# Nanobody mutations against a DUF5753 domain-containing protein

The target was a DUF5753 domain-containing protein from Pseudomonadota, possibly one domain of it: MIGELEAGRERLLSAPASRRLLSLLRQRLQSITRNIYIVRHIPEQYEELYDILVDGTTIVYVELPRDASSTEIVFEKSSVKEYLDAHRRMTKPDRRKLELALELAQQ

The starting nanobody, numbered sequentially along its chain: QVQLQESGGGLVQPGGSLRLSCTASESNVNIHLTGWYRQISGKERELVARIRTESGSTDYSDSVKGRFTITRDNTKNTVYLQMNSLKRGDTAVYYCNARYFIKGVAHDIWGQGTQVTVSS

Structure prediction before any mutation:
């Protein structure tokens, strides 16, 4: 699971398939460090959904349409506290992944 | 906290029509996307139609384009699915789904489902 989080970060930062997501994040966050972890990813029929831990303090929620011409991009920010309060009933694997990402973000 | 109330399912003949409705219980939340999914027996749940609250933009599955129409009454927090020219293959449980935000956190909630049966 730690290896999964770190591999996902490297794909986000460097893989061509993640270029649109990375560009959106750079535009909306102004700058991105390596302190960034995808903690949840759900492929829906028309869009990709992401929860991304940024700088150990912020959860960014993204809906990214697969159709590049679509203007239906969603970008929302919350604190880790608000995210945890809203997700008290997450699955044990999802909670473990978030906890590990928080630990990694503090290194 | 948000609950979805579905209605309008039932038994109809092929070629008939039904109208489903879905009403959200909380008017003080930012619902941004509402839609209908269906589960045909033996298959995975699939998108039927959805509508974005702000833009009014819609998506339809290819299997229902031209036959089904999704609309939203913003004053009632209600979304309707008009189903025309129904076919036996439309027989399924239809679920309303809503996506909304509270303090920047996304929430995804489902109705209990309503049965639509197309049979003679």
């Amino acid at each position: 699971m730690i290896g999964e989080l770190e591999a996902g970060r490297e794909r986000l930062l460097s893989a061509p398939a993640s270029r649109r997501l990375l560009s959106l994040l750079r535009q909306r966050l102004q700058s991105i460090t390596r302190n960034i972890y995808i903690v949840r990813h759900i492929p829906e029929q028309y869009e990709e959904l992401y929860d991304i831990l940024v700088d150990g303090t912020t959860i960014v929620y993204v809906e990214l349409p697969r159709d590049a011409s679509s203007t239906e991009i969603v970008f929302e920010k919350s604190s880790v506290k608000e995210y945890l309060d809203a997700h008290r009933r997450m699955t044990k694997p999802d909670r473990r992944k978030l906890e590990l990402a928080l630990e990694l973000a503090q290194q | 906290q948000v609950q979805l109330q579905e209605s309008g399912g039932g038994l109809v003949q092929p070629g008939g029509s039904l109208r489903l409705s879905c009403t959200a219980s909380e008017s003080n939340v930012n619902i941004h996307l509402t839609g209908w999914y269906r589960q045909i027996s033996g298959k995975e749940r699939e998108l039927v139609a959805r509508i974005r609250t702000e833009s009014g933009s819609t998506d339809y599955s290819d299997s229902v384009k031209g036959r089904f129409t999704i609309t939203r009454d913003n004053t009632k927090n209600t979304v309707y699915l008009q189903m025309n020219s129904l076919k036996r293959g439309d027989t399924a449980v239809y679920y309303c789904n809503a996506r909304y935000f509270i303090k920047g956190v996304a929430h995804d909630i489902w109705g209990q489902g309503t049965q639509v049966t197309v049979s003679s």

All structures and binding changes described here were predicted computationally rather than measured.

1. The mutation F101->N, in the nanobody's CDR3, caused a large fall in predicted affinity. F101 had rested against the target's strand residues Y61, V74 and E76, whereas the mutant could not be placed reliably. A small, polar amide was probably a poor cover for this partly hydrophobic surface.

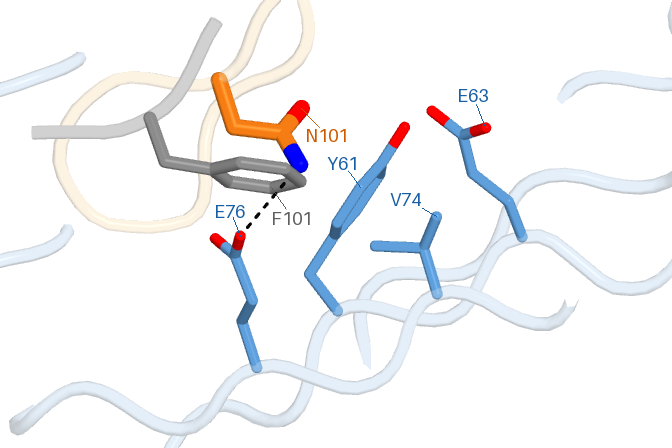
F101->N near target Y61, E63, V74 and E76, with the old side chain in gray, the new one in orange and target residues in blue. The close-ups each come from a single predicted structure, whose polar contacts are dashed; the text goes by what most predictions agree on, which may be fewer bonds.

2. With A106->M in CDR3, predicted affinity rose, and this mutant became the best design so far. Both alanine and methionine touched the target's Y61. The longer, flexible methionine plausibly fitted more closely against the same aromatic ring.

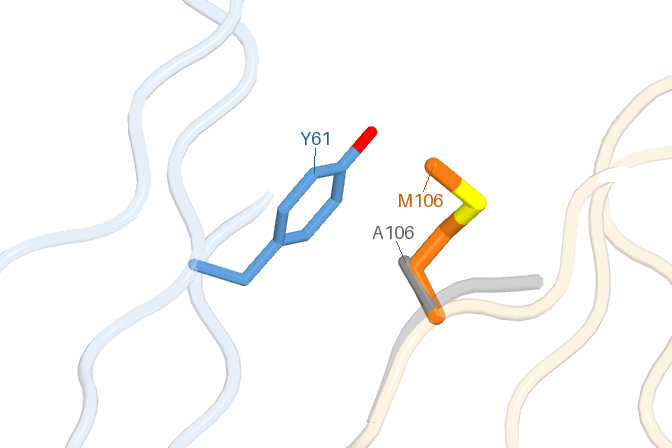
A106->M beside target Y61.

3. Next door, V105->L was strongly disfavored by the calculation. Valine had sat against E82, Y83 and A86 on a target helix. Leucine kept E82 and Y83 but exchanged A86 for S78, suggesting that the longer side chain could not sit in the same place.

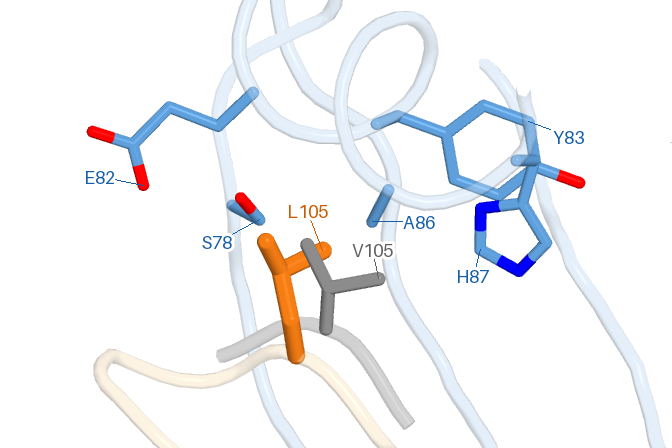
V105->L among target S78, E82, Y83, A86 and H87.

4. Combining R50->W and R52->N in CDR2 sharply lowered predicted affinity. R50 had lain against the target's Y46 and formed a salt bridge with E47, while R52 had paired with E63 and E72. The mutant had no dependable binding position. Removing positive charge opposite these glutamates was a likely cause, though the two mutations' effects could not be separated.

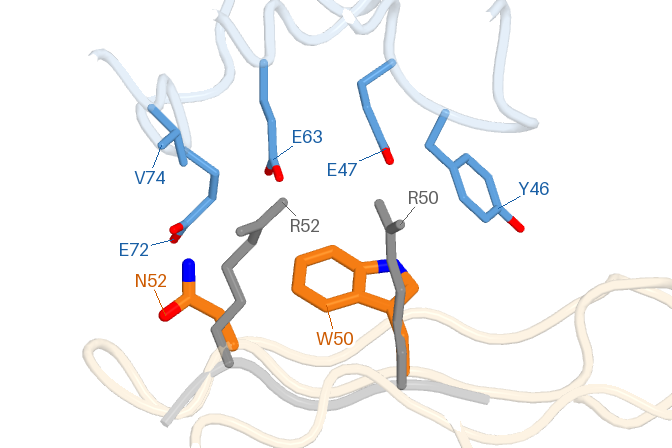
R50->W and R52->N laid onto the earlier design's pose, with target Y46, E47, E63, E72 and V74.

5. Predicted affinity fell with R99->K in CDR3. Arginine had made salt bridges to the target's E47 and E63 and leaned against L49, but lysine only grazed E63. Since the charge was unchanged, arginine's reach and broad, hydrogen-bonding guanidinium group seemed to matter.

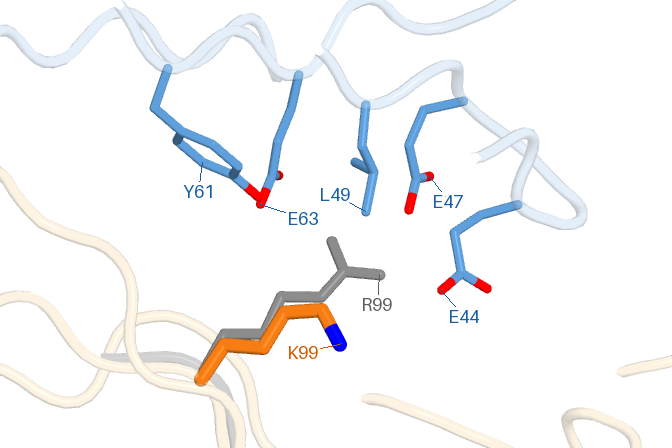
R99->K with target E44, E47, L49, Y61 and E63.

6. At the same position, R99->H brought a steep fall in predicted affinity. The salt bridges again disappeared, leaving only a faint contact with the target's E63. Histidine is shorter than lysine and mostly uncharged at neutral pH, which may explain the greater loss.

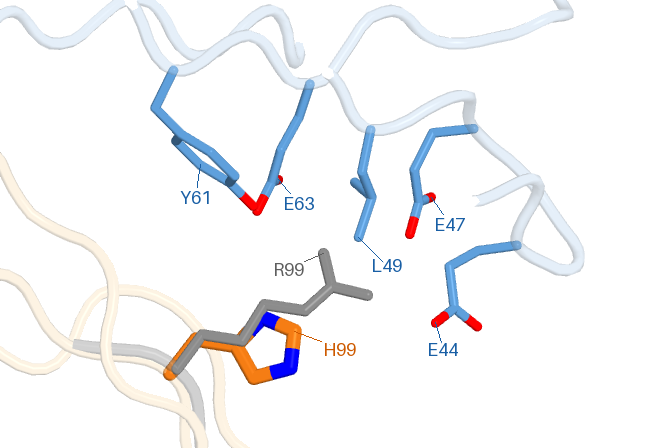
R99->H with target E44, E47, L49, Y61 and E63.

7. The calculation heavily disfavored M106->Y. Tyrosine retained the contact with the target's Y61 and even added a backbone hydrogen bond to H87, so the contacts alone did not explain the result. A rigid ring may have fitted less well than methionine's adaptable chain.

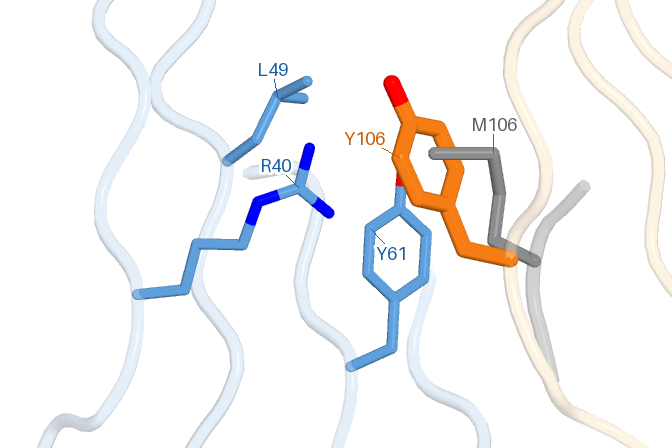
M106->Y near target R40, L49 and Y61.

8. The CDR2 pair R50->Y and S55->A reduced predicted affinity greatly. Tyrosine could not reproduce R50's salt bridge to the target's E47, and alanine lacked the hydroxyl that S55 had offered to E72. No trustworthy complex emerged, and either loss, or both, could have been responsible.

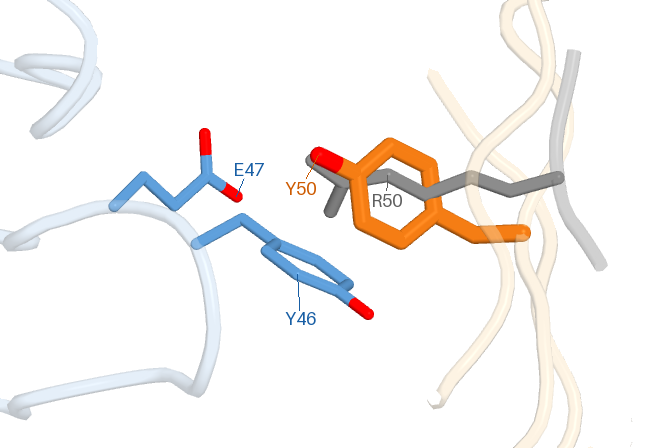
R50->Y beside target Y46 and E47.

9. V105->Y sent predicted affinity far down. Where valine had nestled against the target's E82, Y83 and A86, tyrosine left the nanobody's placement uncertain. Together with the leucine result, this suggested limited room beside the helix.

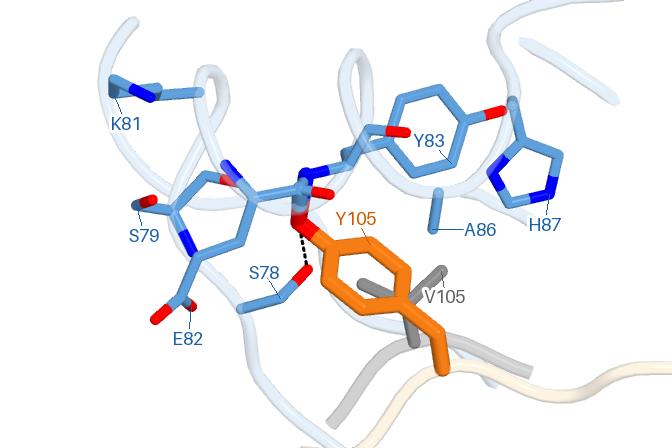
V105->Y with target S78, S79, K81, E82, Y83, A86 and H87.

10. D108->Q, late in CDR3, was favored by the calculation and joined M106 in the best design so far. Neither aspartate nor glutamine touched the target consistently, so no direct contact accounted for the gain. An indirect effect on the loop's shape was one possibility.

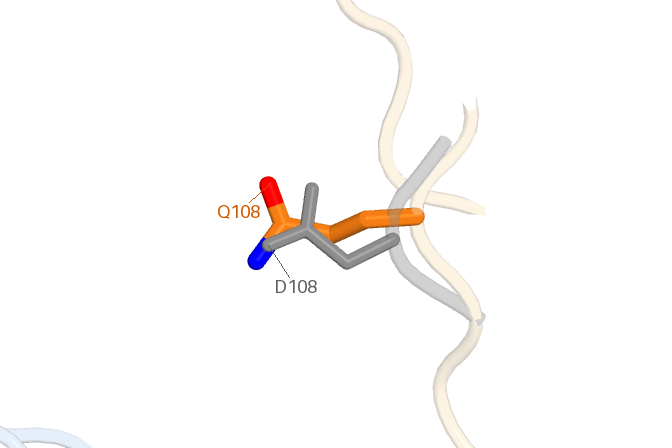
D108->Q, with no target residue close enough to be drawn.

11. When F101->I and Q108->E were made together, predicted affinity rose, and both were carried forward. Isoleucine held on to the target's Y61 and E76 but lost V74, showing that a nonaromatic hydrophobic residue could serve here. E108 lay near the target's E44, normally an unfavorable meeting of like charges, while the nanobody's R52 gained a salt bridge to E47. That bridge may have helped, but neither mutation could be credited alone.

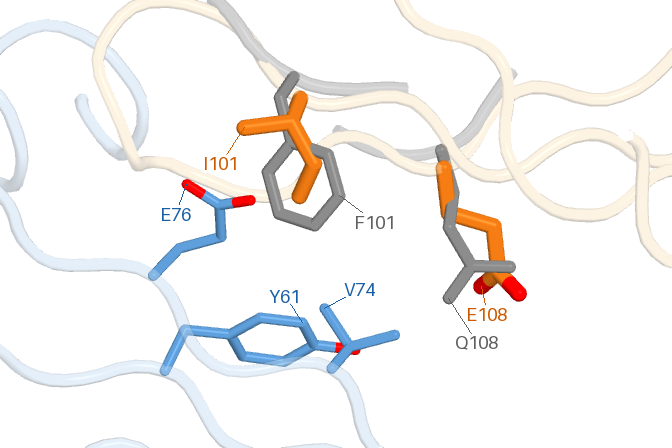
F101->I and Q108->E, with target Y61, V74 and E76.

12. R52->K with S57->R, both in CDR2, lowered predicted affinity. Lysine stayed against the target's E72 but lost arginine's salt bridges to E47 and E63. R57 pressed on E72, which serine had only brushed, and the nanobody's H32 settled against E63. These additions apparently did not compensate, although the cost of each mutation was unresolved.

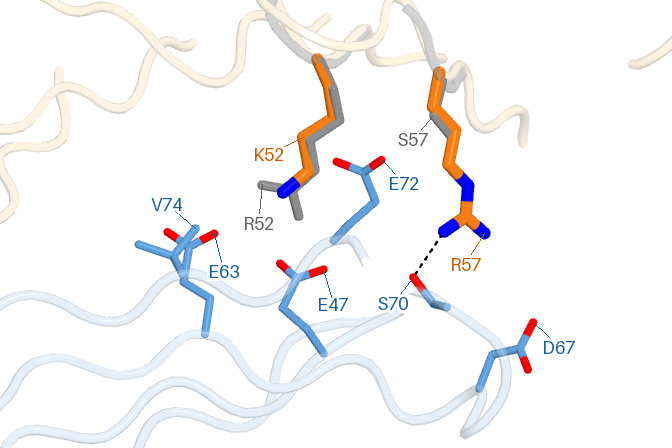
R52->K and S57->R among target E47, E63, D67, S70, E72 and V74.

13. M106->F was disfavored by the calculation. Phenylalanine still met the target's Y61, but the salt bridge between the nanobody's R52 and target E47 vanished. Both aromatic replacements had now fared worse than methionine, perhaps because a stiff ring disturbed the fit of the surrounding interface.

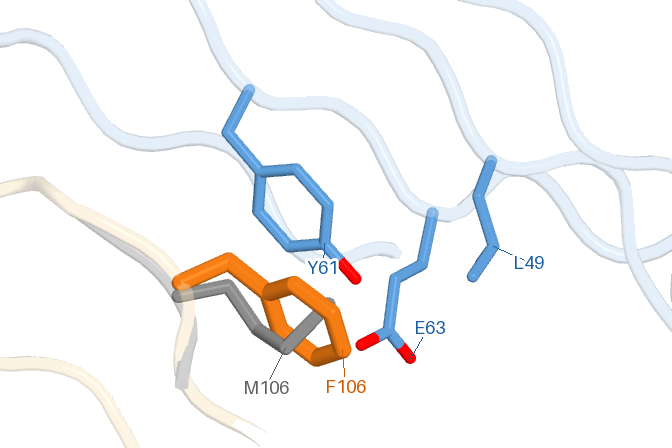
M106->F near target L49, Y61 and E63.

14. After K103->R in CDR3, predicted affinity was essentially unchanged, and lysine was retained. Lysine had lain along the target's E82, whereas arginine made glancing contacts with K77, S78 and E82. This position seemed to accept either long, positively charged side chain.

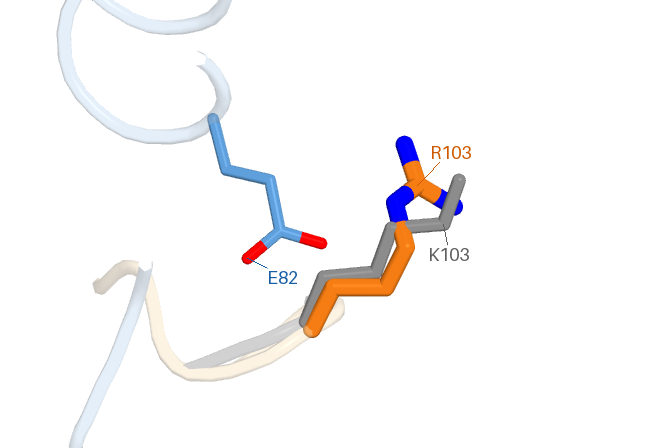
K103->R beside target E82.

15. The single mutation S57->L produced a fall in predicted affinity. Leucine made fuller contact with the target's E72 than serine had, but a hydrocarbon offers a carboxylate no polar partner. As arginine had also appeared here in a disfavored mutant, added bulk may itself have been unhelpful.

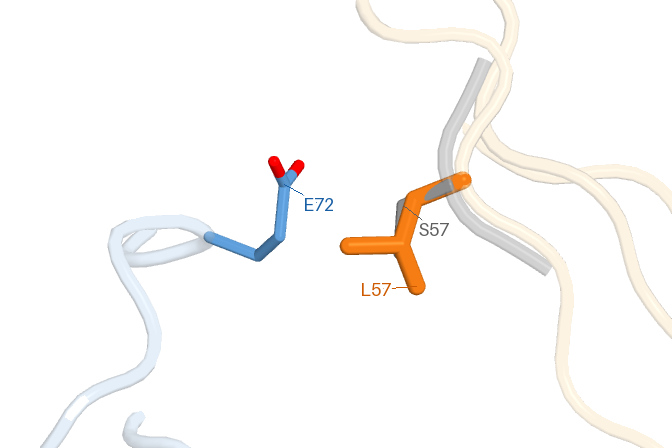
S57->L beside target E72.

16. Predicted affinity dropped sharply for R52->K combined with G104->N. R52 had bridged the target's E47 and E63, and G104, in CDR3, had skimmed Y61, E76, K77 and S78. The mutant's position on the target was poorly defined. Lysine had lost those bridges in mutant 12, and asparagine might have added crowding, but their shares were unknown.

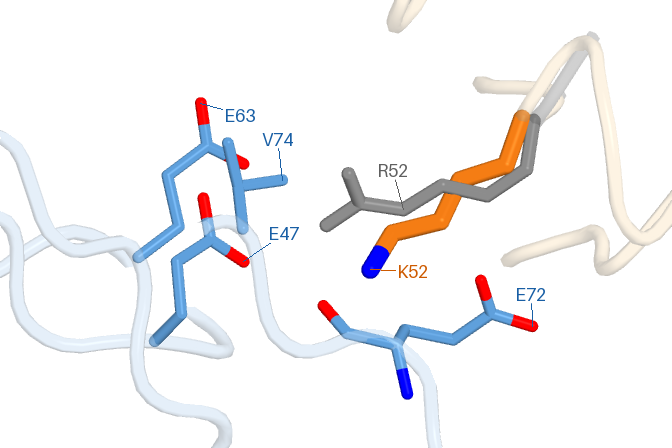
R52->K laid onto the earlier design's pose, with target E47, E63, E72 and V74.

17. On its own, G104->L was strongly disfavored by the calculation. Glycine's light contacts with the target's Y61, E76, K77 and S78 gave way to an unreliable placement. The loop probably needed either the clearance or the backbone freedom that glycine provides.

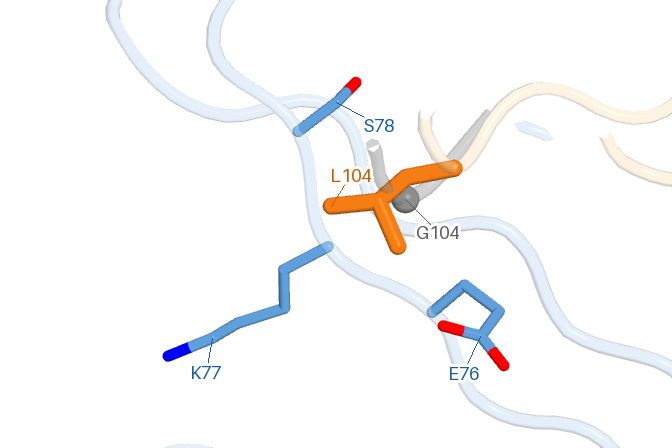
G104->L near target E76, K77 and S78.

18. R99->N led to a large fall in predicted affinity. Short, neutral asparagine could not replace arginine's salt bridges to the target's E47 and E63, and no convincing complex was obtained. As with lysine and histidine, the likely cost was losing a group that could engage both glutamates.

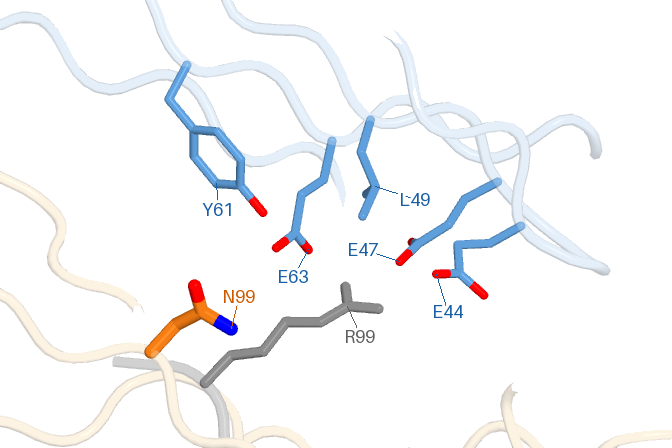
R99->N with target E44, E47, L49, Y61 and E63.

The best design overall was mutant 11, which carried F101->I, A106->M and D108->E (by way of glutamine). Its predicted affinity was far above that of the starting nanobody, and its interface was modelled with confidence.

Its sequence was: QVQLQESGGGLVQPGGSLRLSCTASESNVNIHLTGWYRQISGKERELVARIRTESGSTDYSDSVKGRFTITRDNTKNTVYLQMNSLKRGDTAVYYCNARYIIKGVMHEIWGQGTQVTVSS

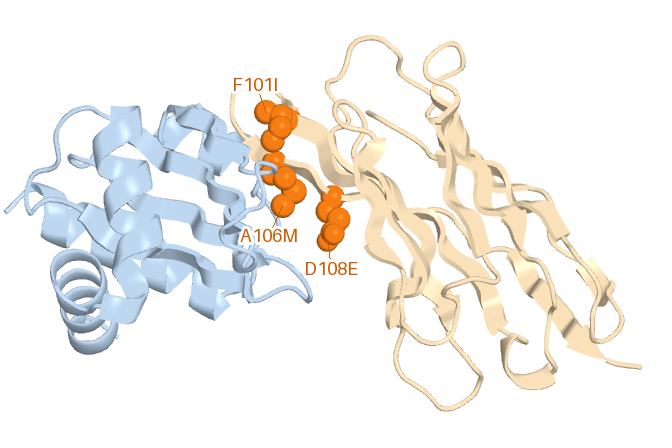
The whole final complex, with the target in pale blue, the nanobody in pale orange and side chains that differ from the start as orange spheres.

Against this target, the predictions favored arginines facing the acidic patch formed by E47 and E63. The evidence was clearest at nanobody position 99, where even lysine fell short. R50 and R52 also supplied salt bridges, and every mutant that replaced either was disfavored, though always alongside another mutation. Around them, the nanobody's H32 and S55 hydrogen-bonded to target E63 and E72, while its L47, R50, D59 and the backbone of Y60 held target Y46.

Near the target's Y61, the calculation favored well-fitted hydrophobic side chains: methionine at nanobody position 106, and isoleucine or phenylalanine at 101. It preferred glycine at 104 and compact valine at 105, which joined H107 against the target's A86. Position 103 accepted lysine or arginine, and the gains involving 108 established no clear charge preference. The changes to avoid, according to these predictions, were removing the arginines, placing a small polar residue at 101, putting an aromatic ring at 106, and adding bulk at 57, 104 or 105.